# Antibody Fv design against 6-carboxy-5,6,7,8-tetrahydropterin synthase

Target, bacterial 6-carboxy-5,6,7,8-tetrahydropterin synthase: MPWLLKIVDSFGAAHFLRNYRGKCENLHGHNWRVELEVFGDKLDKTGLVLDFKLLKRILKEVLDRLDHRLINEIEPFDKINPSSENIARFIFEEVAGKLPEGVKVHSVTVWESDSACAKYFQE

Starting Fv: VH: EVQLVQSGAEVKKPGASVKVSCKASGYTKTGPYMHWVRQAPGQGLEWIGYIYPYFGVTTYRRKFQGRVTMTADTSTSTVYMELSSLRSEDTAVYYCARPGGNNFPGVLAYWGQGTLVTVSS VL: DVQVTQSPSSLSASVGDRVTITCRSSQSLLNKKGKNLLSWYLHKPGKAPQLLIYEASNRASGVPDRFSGSGSGTDFTLTISSLQPEDFATYYCQQYFRKPYTFGQGTKVEIK

Here is the predicted structure of the unmutated complex.
Amino acid sequence: MPWLLKIVDSFGAAHFLRNYRGKCENLHGHNWRVELEVFGDKLDKTGLVLDFKLLKRILKEVLDRLDHRLINEIEPFDKINPSSENIARFIFEEVAGKLPEGVKVHSVTVWESDSACAKYFQE
Amino acid sequence: EVQLVQSGAEVKKPGASVKVSCKASGYTKTGPYMHWVRQAPGQGLEWIGYIYPYFGVTTYRRKFQGRVTMTADTSTSTVYMELSSLRSEDTAVYYCARPGGNNFPGVLAYWGQGTLVTVSS
Amino acid sequence: DVQVTQSPSSLSASVGDRVTITCRSSQSLLNKKGKNLLSWYLHKPGKAPQLLIYEASNRASGVPDRFSGSGSGTDFTLTISSLQPEDFATYYCQQYFRKPYTFGQGTKVEIK
Repeated sequence: MPWLLKIVDSFGAAHFLRNYRGKCENLHGHNWRVELEVFGDKLDKTGLVLDFKLLKRILKEVLDRLDHRLINEIEPFDKINPSSENIARFIFEEVAGKLPEGVKVHSVTVWESDSACAKYFQE
Repeated sequence: EVQLVQSGAEVKKPGASVKVSCKASGYTKTGPYMHWVRQAPGQGLEWIGYIYPYFGVTTYRRKFQGRVTMTADTSTSTVYMELSSLRSEDTAVYYCARPGGNNFPGVLAYWGQGTLVTVSS
Repeated sequence: DVQVTQSPSSLSASVGDRVTITCRSSQSLLNKKGKNLLSWYLHKPGKAPQLLIYEASNRASGVPDRFSGSGSGTDFTLTISSLQPEDFATYYCQQYFRKPYTFGQGTKVEIK
């Protein structure tokens, strides 16, 4: 039976959506809230799937690439719109490449406001 | 223990196209980018470009722009490079290569075994 | 484009020799975070290239400690402290500071 670990972090950034008719086509900022869920089915010697300090460091490394920047200038967002959906997938795939063997990303949820989020998930 | 396994050698005539595959297998921490690099006989290594498979976003070296197409099938962990309008100078060994998860995108930590493409009339 | 040039183009050496290969870049490879975006590869005929060094001085996993990299900005060096039989190969530097990523022309290390 697997365990699910969840952490929360945030970053502040600016973006705009190309070819969108509305407020989001103009440059604007968000404080993005990010929820990361990972799962594993084995415990180490200390009873952990993964140390939360390590997991938080991994997520922070990914978010620091976006933080205090115009996301539209950061690859691949120089070629695709930095929507909440695409940002969620970006964080998902970047974190997945940094996790140790036996631990997998379950989902990434990004909140663009208190009332709206996008989630990218496995399965 | 990443393995990048490429499709087999190809012999083509000038003007034809070739499509080389690169399948990732095994579990490891890798970055998202897959690069293609070639080496012609007696020459050094030449970077062709890369693809970000999850979004299908590509970047090609200018000399290959218009002749190269990279695509990905994420369901099979496979990336493809197609080179069209082949010339004799395209004869080379073609490698796929990938960064590690903690590497900058341009660090080529993992390499496929190479695919010899021979263009001869 | 950023060009990198290696010296020498070839050299002859014996097992146990100290070998030094240089790589010079047409512009600085030092990024804002203080990292030099240069790597070194070993390549033998019939085999895939092998990453030796990244960020100018970091040894890749599994690479013996006789390989070391140094330098900053525009001037970089790969040193093999005591050459072994398996080290006879062609060595390439590669910059990944700006696209297109570029390799040096190679340095062939041959048995004397």

The site spanned a helical face of the target from Asn86 to Glu94, flanked by Glu75, Pro76, Lys79 and Ile80 and by the stretch from Lys98 to Glu101. Heavy-chain CDR-H2 made most of the starting contacts, while light-chain Lys99 formed a salt bridge with target Glu75. Numbering is sequential along each chain.

All structures and binding effects here were computed, and none was measured. A script made each candidate by placing replacements in the parent, the best design so far.

## 1. Pro32Ser + Gly106Gln

Heavy-chain Pro32 rested against target Glu94, while heavy-chain Gly106 had no consistent contact. Predicted affinity was flagged as down for Pro32Ser + Gly106Gln. No reliable pose emerged. Proline and glycine both shape the backbone, so either replacement may have disturbed a loop.

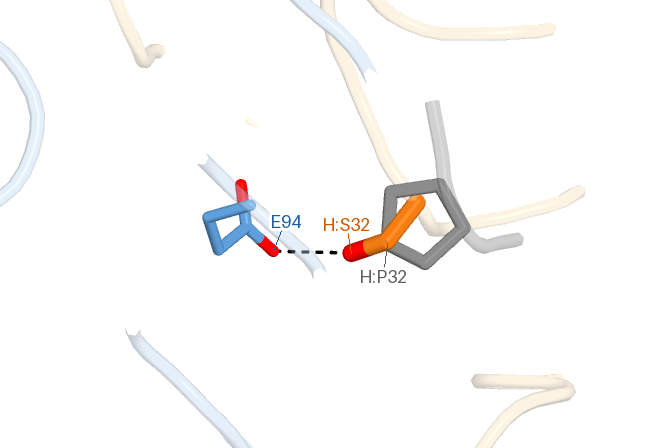
Heavy-chain Pro32Ser is shown with the old side chain in gray, the new one in orange and target Glu94 in blue. Each close-up shows one of several predicted models, with close polar atoms joined by dashes; some don't hold up in repeat predictions, and the text doesn't count them.

## 2. Gly101Gln

Heavy-chain Gly101 hydrogen-bonded through its backbone to target Lys98. A quick pass on Gly101Gln predicted much weaker binding. The Fv could not be placed with confidence, perhaps because this part of CDR-H3 needed glycine's small size or flexibility.

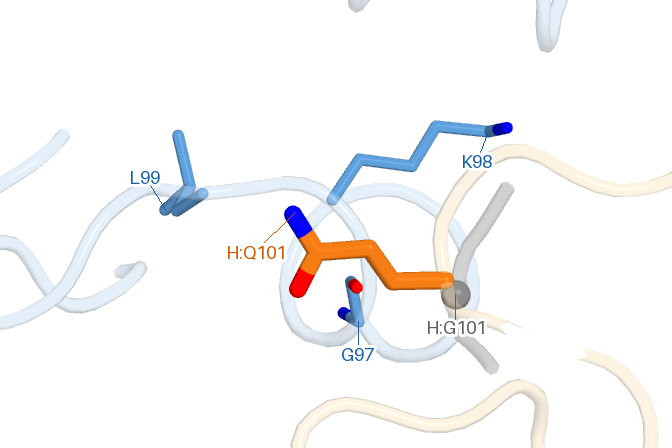
Heavy-chain Gly101Gln is shown with target Gly97, Lys98 and Leu99.

## 3. Pro53Arg

Heavy-chain Pro53 sat in CDR-H2 without a stable target contact. The Pro53Arg change seemed to help predicted binding, and this candidate became the parent. Arginine made no stable contact either, so direct interactions did not explain the gain. Removing proline may have let the neighbouring aromatic residues settle better.

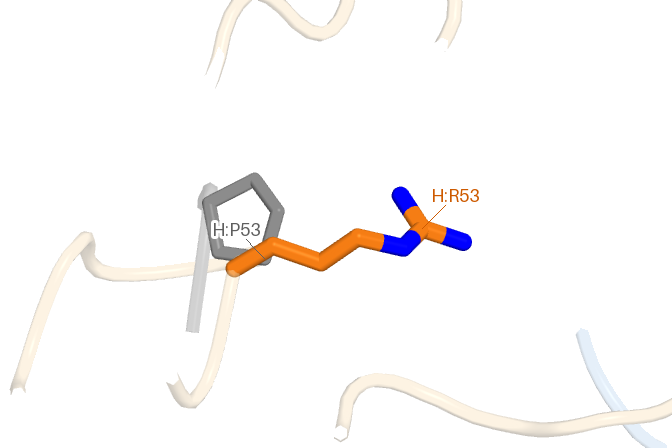
Heavy-chain Pro53Arg is shown, with no target residue near enough to draw.

## 4. Val57Ala + Thr58Gln

Heavy-chain Val57 lay against target Pro76 and Lys79, and the backbone of heavy-chain Thr58 hydrogen-bonded to that lysine. For Val57Ala + Thr58Gln, predicted affinity went sharply down. The pose was uncertain. Alanine may have been too short to preserve the packing, although its effect was not separated from glutamine's.

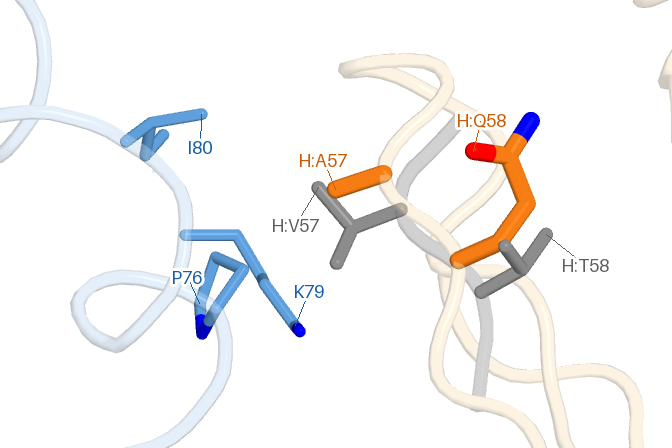
Heavy-chain Val57Ala + Thr58Gln is shown with target Pro76, Lys79 and Ile80.

## 5. Tyr52Asn + Asn102Pro

Heavy-chain Tyr52 packed against target Pro76 and Phe90 and hydrogen-bonded to target Glu94. Heavy-chain Asn102 only grazed target Lys98. On a quick look, Tyr52Asn + Asn102Pro appeared to hurt modelled binding. No dependable pose resulted. Asparagine lacks tyrosine's ring and reach, and proline may also have constrained CDR-H3.

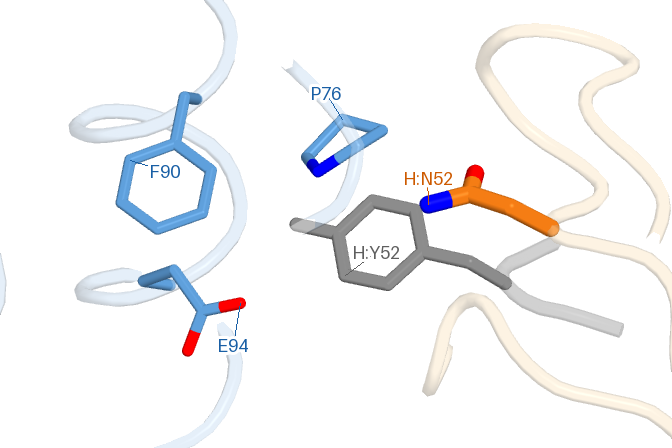
Heavy-chain Tyr52Asn is shown with target Pro76, Phe90 and Glu94.

## 6. Pro32Ala + Tyr52Trp

Heavy-chain Pro32 now only brushed target Glu94, while heavy-chain Tyr52 engaged target Pro76, Phe90 and Glu94. The Pro32Ala + Tyr52Trp change seemed to hurt predicted binding badly. The complex was poorly defined. Tryptophan is aromatic but bulkier than tyrosine and has no hydroxyl, so a poor fit may have contributed.

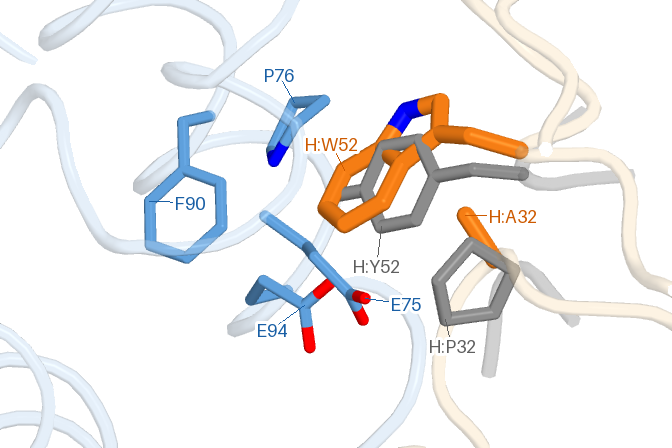
Heavy-chain Pro32Ala + Tyr52Trp is shown with target Glu75, Pro76, Phe90 and Glu94.

## 7. Gly31Ile + Tyr52Asn

Heavy-chain Gly31 had no regular partner, whereas heavy-chain Tyr52 spanned target Pro76, Phe90 and Glu94. The computed affinity flag for Gly31Ile + Tyr52Asn pointed down.

The pose shifted, with heavy-chain Ile31 against target Gly97 and heavy-chain Asn52 scarcely reaching target Pro76. Heavy-chain Tyr33 gained packing and a hydrogen bond with target Glu94. These contacts apparently did not make up for those of the lost tyrosine.

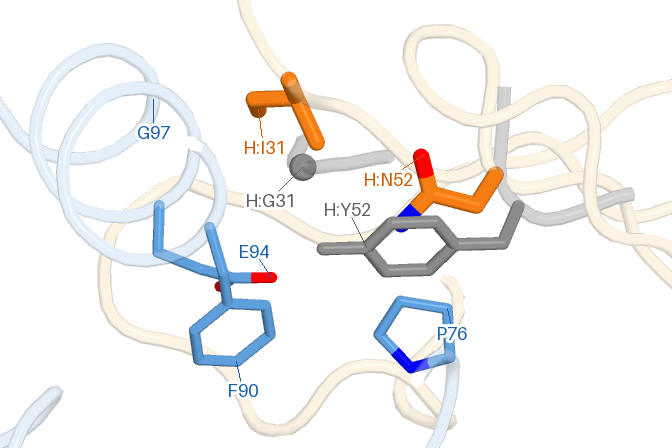
Heavy-chain Gly31Ile + Tyr52Asn is shown with target Pro76, Phe90, Glu94 and Gly97.

## 8. Tyr50Glu + Tyr52Pro

Heavy-chain Tyr50 packed against and hydrogen-bonded to target Glu75, and heavy-chain Tyr52 met target Pro76, Phe90 and Glu94. A quick pass on Tyr50Glu + Tyr52Pro predicted a large loss of binding. No trustworthy pose was found. Glutamate probably brought like charges together, while proline removed a ring and may have distorted CDR-H2.

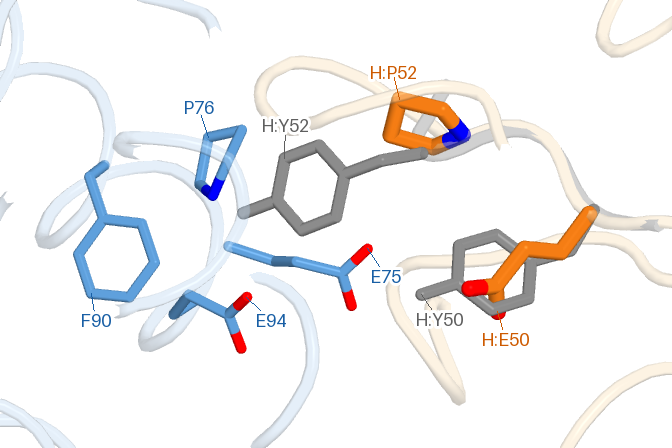
Heavy-chain Tyr50Glu + Tyr52Pro is laid onto the parent's pose, with target Glu75, Pro76, Phe90 and Glu94.

## 9. Thr58Asn + Phe104Gln

Heavy-chain Thr58 made a backbone hydrogen bond to target Lys79, and heavy-chain Phe104 had no lasting contact. The Thr58Asn + Phe104Gln change seemed to help modelled binding, and both replacements passed into the parent.

Heavy-chain Asn58 kept the backbone bond, which does not require a particular side chain, and heavy-chain Gln104 found no steady partner. The contacts explained neither the gain nor which replacement supplied it.

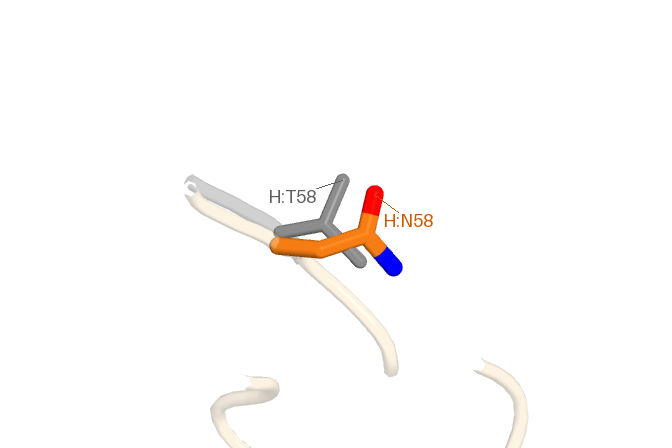
Heavy-chain Thr58Asn is shown, with no target residue near enough to draw.

## 10. Phe55Tyr + Gly101Ser

Heavy-chain Phe55 nestled among target Pro76, Ile80, Asn86, Arg89 and Phe90, while heavy-chain Gly101 lightly touched target Lys98. Expected affinity was flagged as far down for Phe55Tyr + Gly101Ser. The binding geometry was unresolved. The added hydroxyl may have fitted poorly in the pocket, but losing the glycine could also have been responsible.

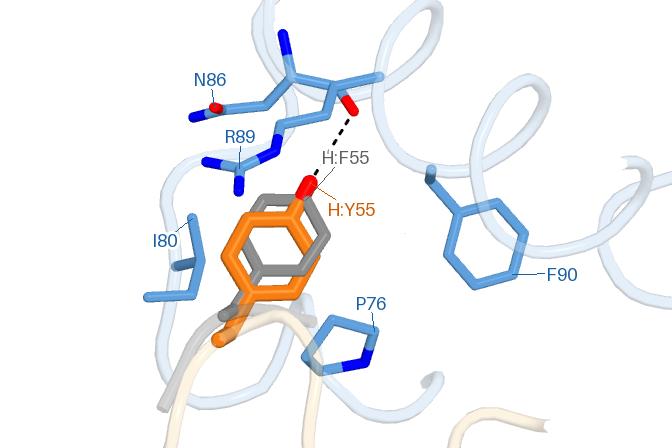
Heavy-chain Phe55Tyr is shown with target Pro76, Ile80, Asn86, Arg89 and Phe90.

## 11. Tyr52Trp + Gly101Glu

Heavy-chain Tyr52 still contacted target Pro76, Phe90 and Glu94, and heavy-chain Gly101 skimmed target Lys98. On a quick look, Tyr52Trp + Gly101Glu appeared to hurt predicted binding greatly. There was no reliable pose to show glutamate pairing with the lysine. Added bulk at either position was a plausible cause.

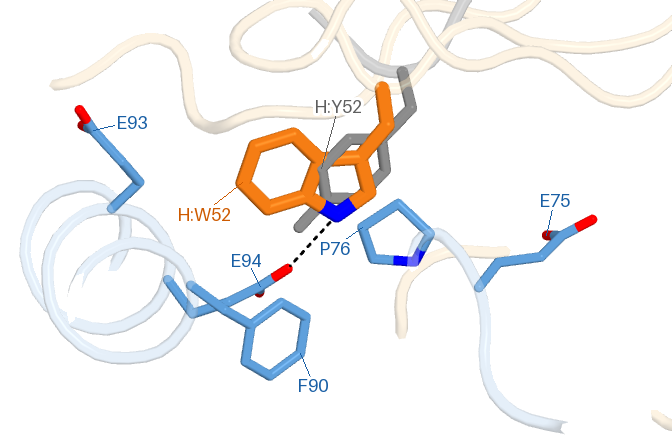
Heavy-chain Tyr52Trp is shown with target Glu75, Pro76, Phe90, Glu93 and Glu94.

## 12. Tyr54His

Heavy-chain Tyr54 lay across target Glu93 and Glu94 and hydrogen-bonded through its backbone to target Arg89. The Tyr54His change seemed to hurt computed binding.

Histidine kept the contacts with target Arg89 and Glu93 but not Glu94. Heavy-chain Tyr33 lost a hydrogen bond to target Glu75 and heavy-chain Val57 left target Ile80, although heavy-chain Tyr27 gained a hydrogen bond to the backbone of target Leu99. The smaller ring probably covered the helix less well.

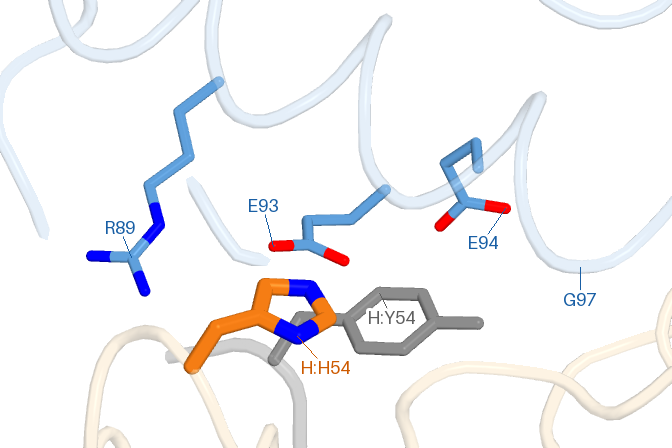
Heavy-chain Tyr54His is shown with target Arg89, Glu93, Glu94 and Gly97.

## 13. Tyr33Gly + Tyr54His

Heavy-chain Tyr33 held target Glu75 by packing and a hydrogen bond, and heavy-chain Tyr54 met target Arg89, Glu93 and Glu94. Predicted affinity went steeply down for Tyr33Gly + Tyr54His. The Fv had no convincing placement. The loss exceeded that of Tyr54His alone, suggesting that heavy-chain Tyr33 mattered too.

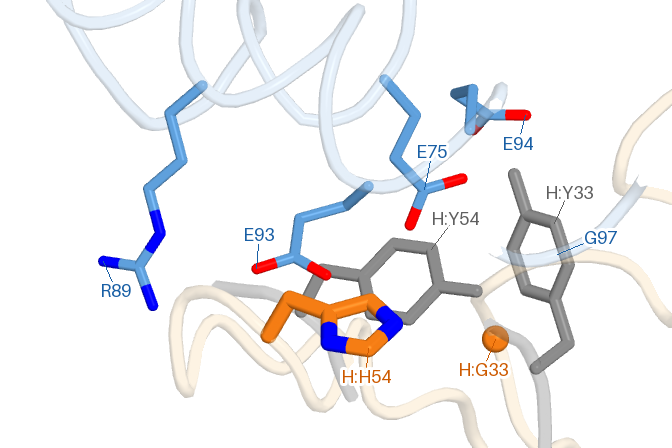
Heavy-chain Tyr33Gly + Tyr54His is shown with target Glu75, Arg89, Glu93, Glu94 and Gly97.

## 14. Lys29Tyr

Heavy-chain Lys29 leaned on target Gly97 at the end of the helix. A quick pass on Lys29Tyr predicted far weaker binding. Tyrosine made no persistent contact, and heavy-chain Tyr54 lost its packing against target Glu94. A slender, flexible side chain probably suited this edge better than a rigid ring.

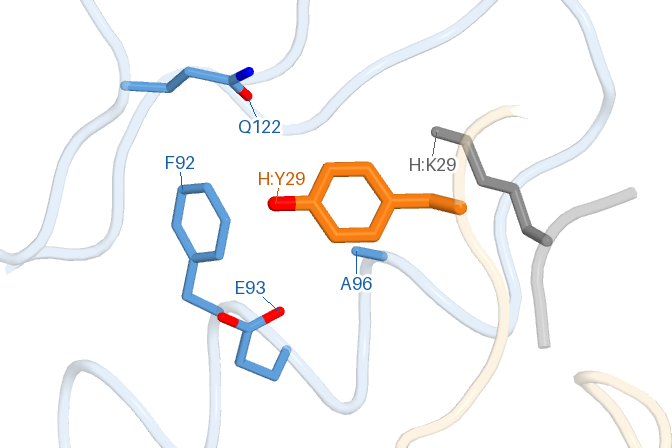
Heavy-chain Lys29Tyr is shown with the parent laid onto the new pose, beside target Phe92, Glu93, Ala96 and Gln122.

## 15. Phe55Trp + Thr59Tyr

Heavy-chain Phe55 occupied the pocket beside target Ile80 and Phe90, and heavy-chain Thr59 hydrogen-bonded to target Lys79. The Phe55Trp + Thr59Tyr change seemed to hurt predicted binding severely. No clear pose formed, and either larger side chain could have crowded the interface.

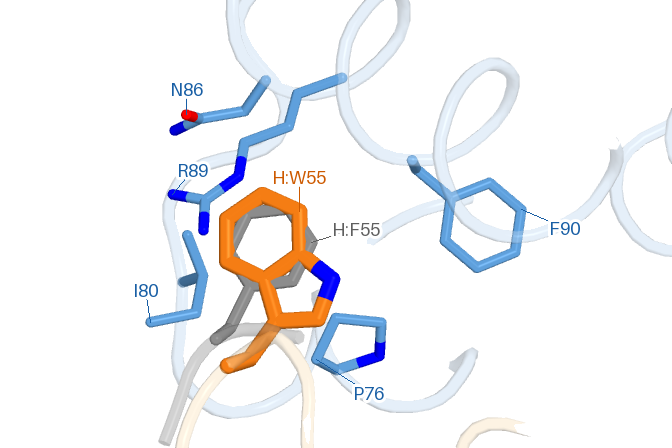
Heavy-chain Phe55Trp is shown with target Pro76, Ile80, Asn86, Arg89 and Phe90.

## 16. Phe55Val

Heavy-chain Phe55, which touched target Pro76, Ile80, Asn86, Arg89 and Phe90, was replaced alone. Modelled affinity was flagged as far down for Phe55Val. The pose became unreliable. Valine is also hydrophobic, so the pocket probably required the ring's size and shape as well.

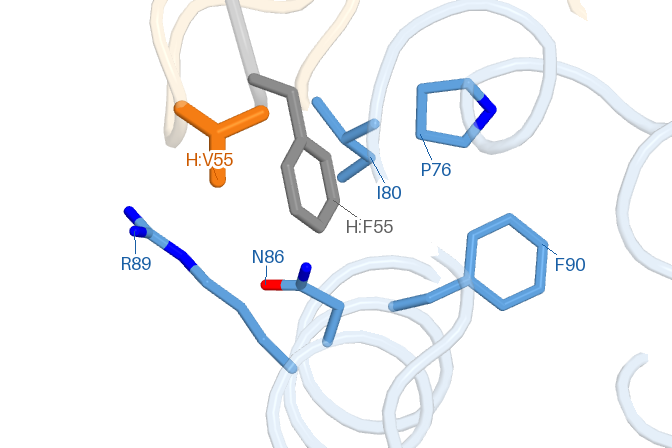
Heavy-chain Phe55Val is shown with target Pro76, Ile80, Asn86, Arg89 and Phe90.

## 17. Met34Leu + Val57Thr

Heavy-chain Met34 had no consistent contact, while heavy-chain Val57 rested on target Pro76, Lys79 and Ile80. A quick pass on Met34Leu + Val57Thr predicted stronger binding, and both replacements were kept.

Heavy-chain Leu34 had no steady partner either. Heavy-chain Thr57 retained target Lys79 and Ile80 but not Pro76, and heavy-chain Tyr52 gained packing against target Glu75. Threonine's valine-like branching probably preserved much of the fit, but neither replacement could be credited alone.

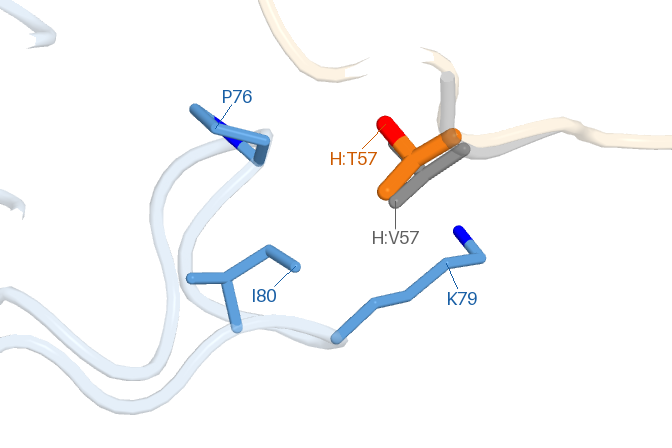
Heavy-chain Val57Thr is shown with target Pro76, Lys79 and Ile80.

## Final design

Candidate 17 was the best overall and was predicted to bind far better than the start, with a confidently modelled interface. It carried heavy-chain Met34Leu + Pro53Arg + Val57Thr + Thr58Asn + Phe104Gln.

Final Fv: VH: EVQLVQSGAEVKKPGASVKVSCKASGYTKTGPYLHWVRQAPGQGLEWIGYIYRYFGTNTYRRKFQGRVTMTADTSTSTVYMELSSLRSEDTAVYYCARPGGNNQPGVLAYWGQGTLVTVSS VL: DVQVTQSPSSLSASVGDRVTITCRSSQSLLNKKGKNLLSWYLHKPGKAPQLLIYEASNRASGVPDRFSGSGSGTDFTLTISSLQPEDFATYYCQQYFRKPYTFGQGTKVEIK

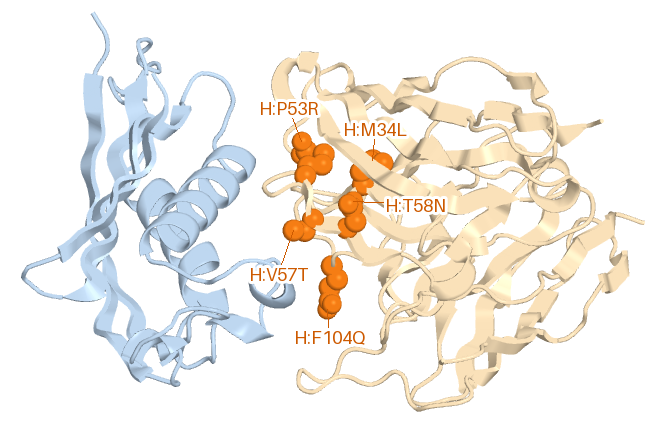
The final complex is shown with the target in pale blue, the Fv in pale orange and the replaced side chains as orange spheres.

## What the target wants from a binder

The predictions favored an aromatic heavy-chain core. Phe55 filled the pocket of target Pro76, Ile80, Asn86, Arg89 and Phe90. Tyrosines, which offer both a flat ring and a hydrogen-bond donor, suited the surrounding glutamates: heavy-chain Tyr33 and Tyr50 at target Glu75, heavy-chain Tyr52 at target Glu94, and heavy-chain Tyr54 across target Glu93 and Glu94.

Around target Lys79 they favored small, branched heavy-chain Thr57 and Thr59, and near the helix end, flexible heavy-chain Lys29 and Gly101. Predicted gains came from replacements outside the aromatic core, mostly where the side chain had no steady target contact. The predictions argued against resizing the core rings, placing an acid opposite target Glu75, or adding bulk at heavy-chain positions 29 and 101, although several of these replacements were tried only in pairs.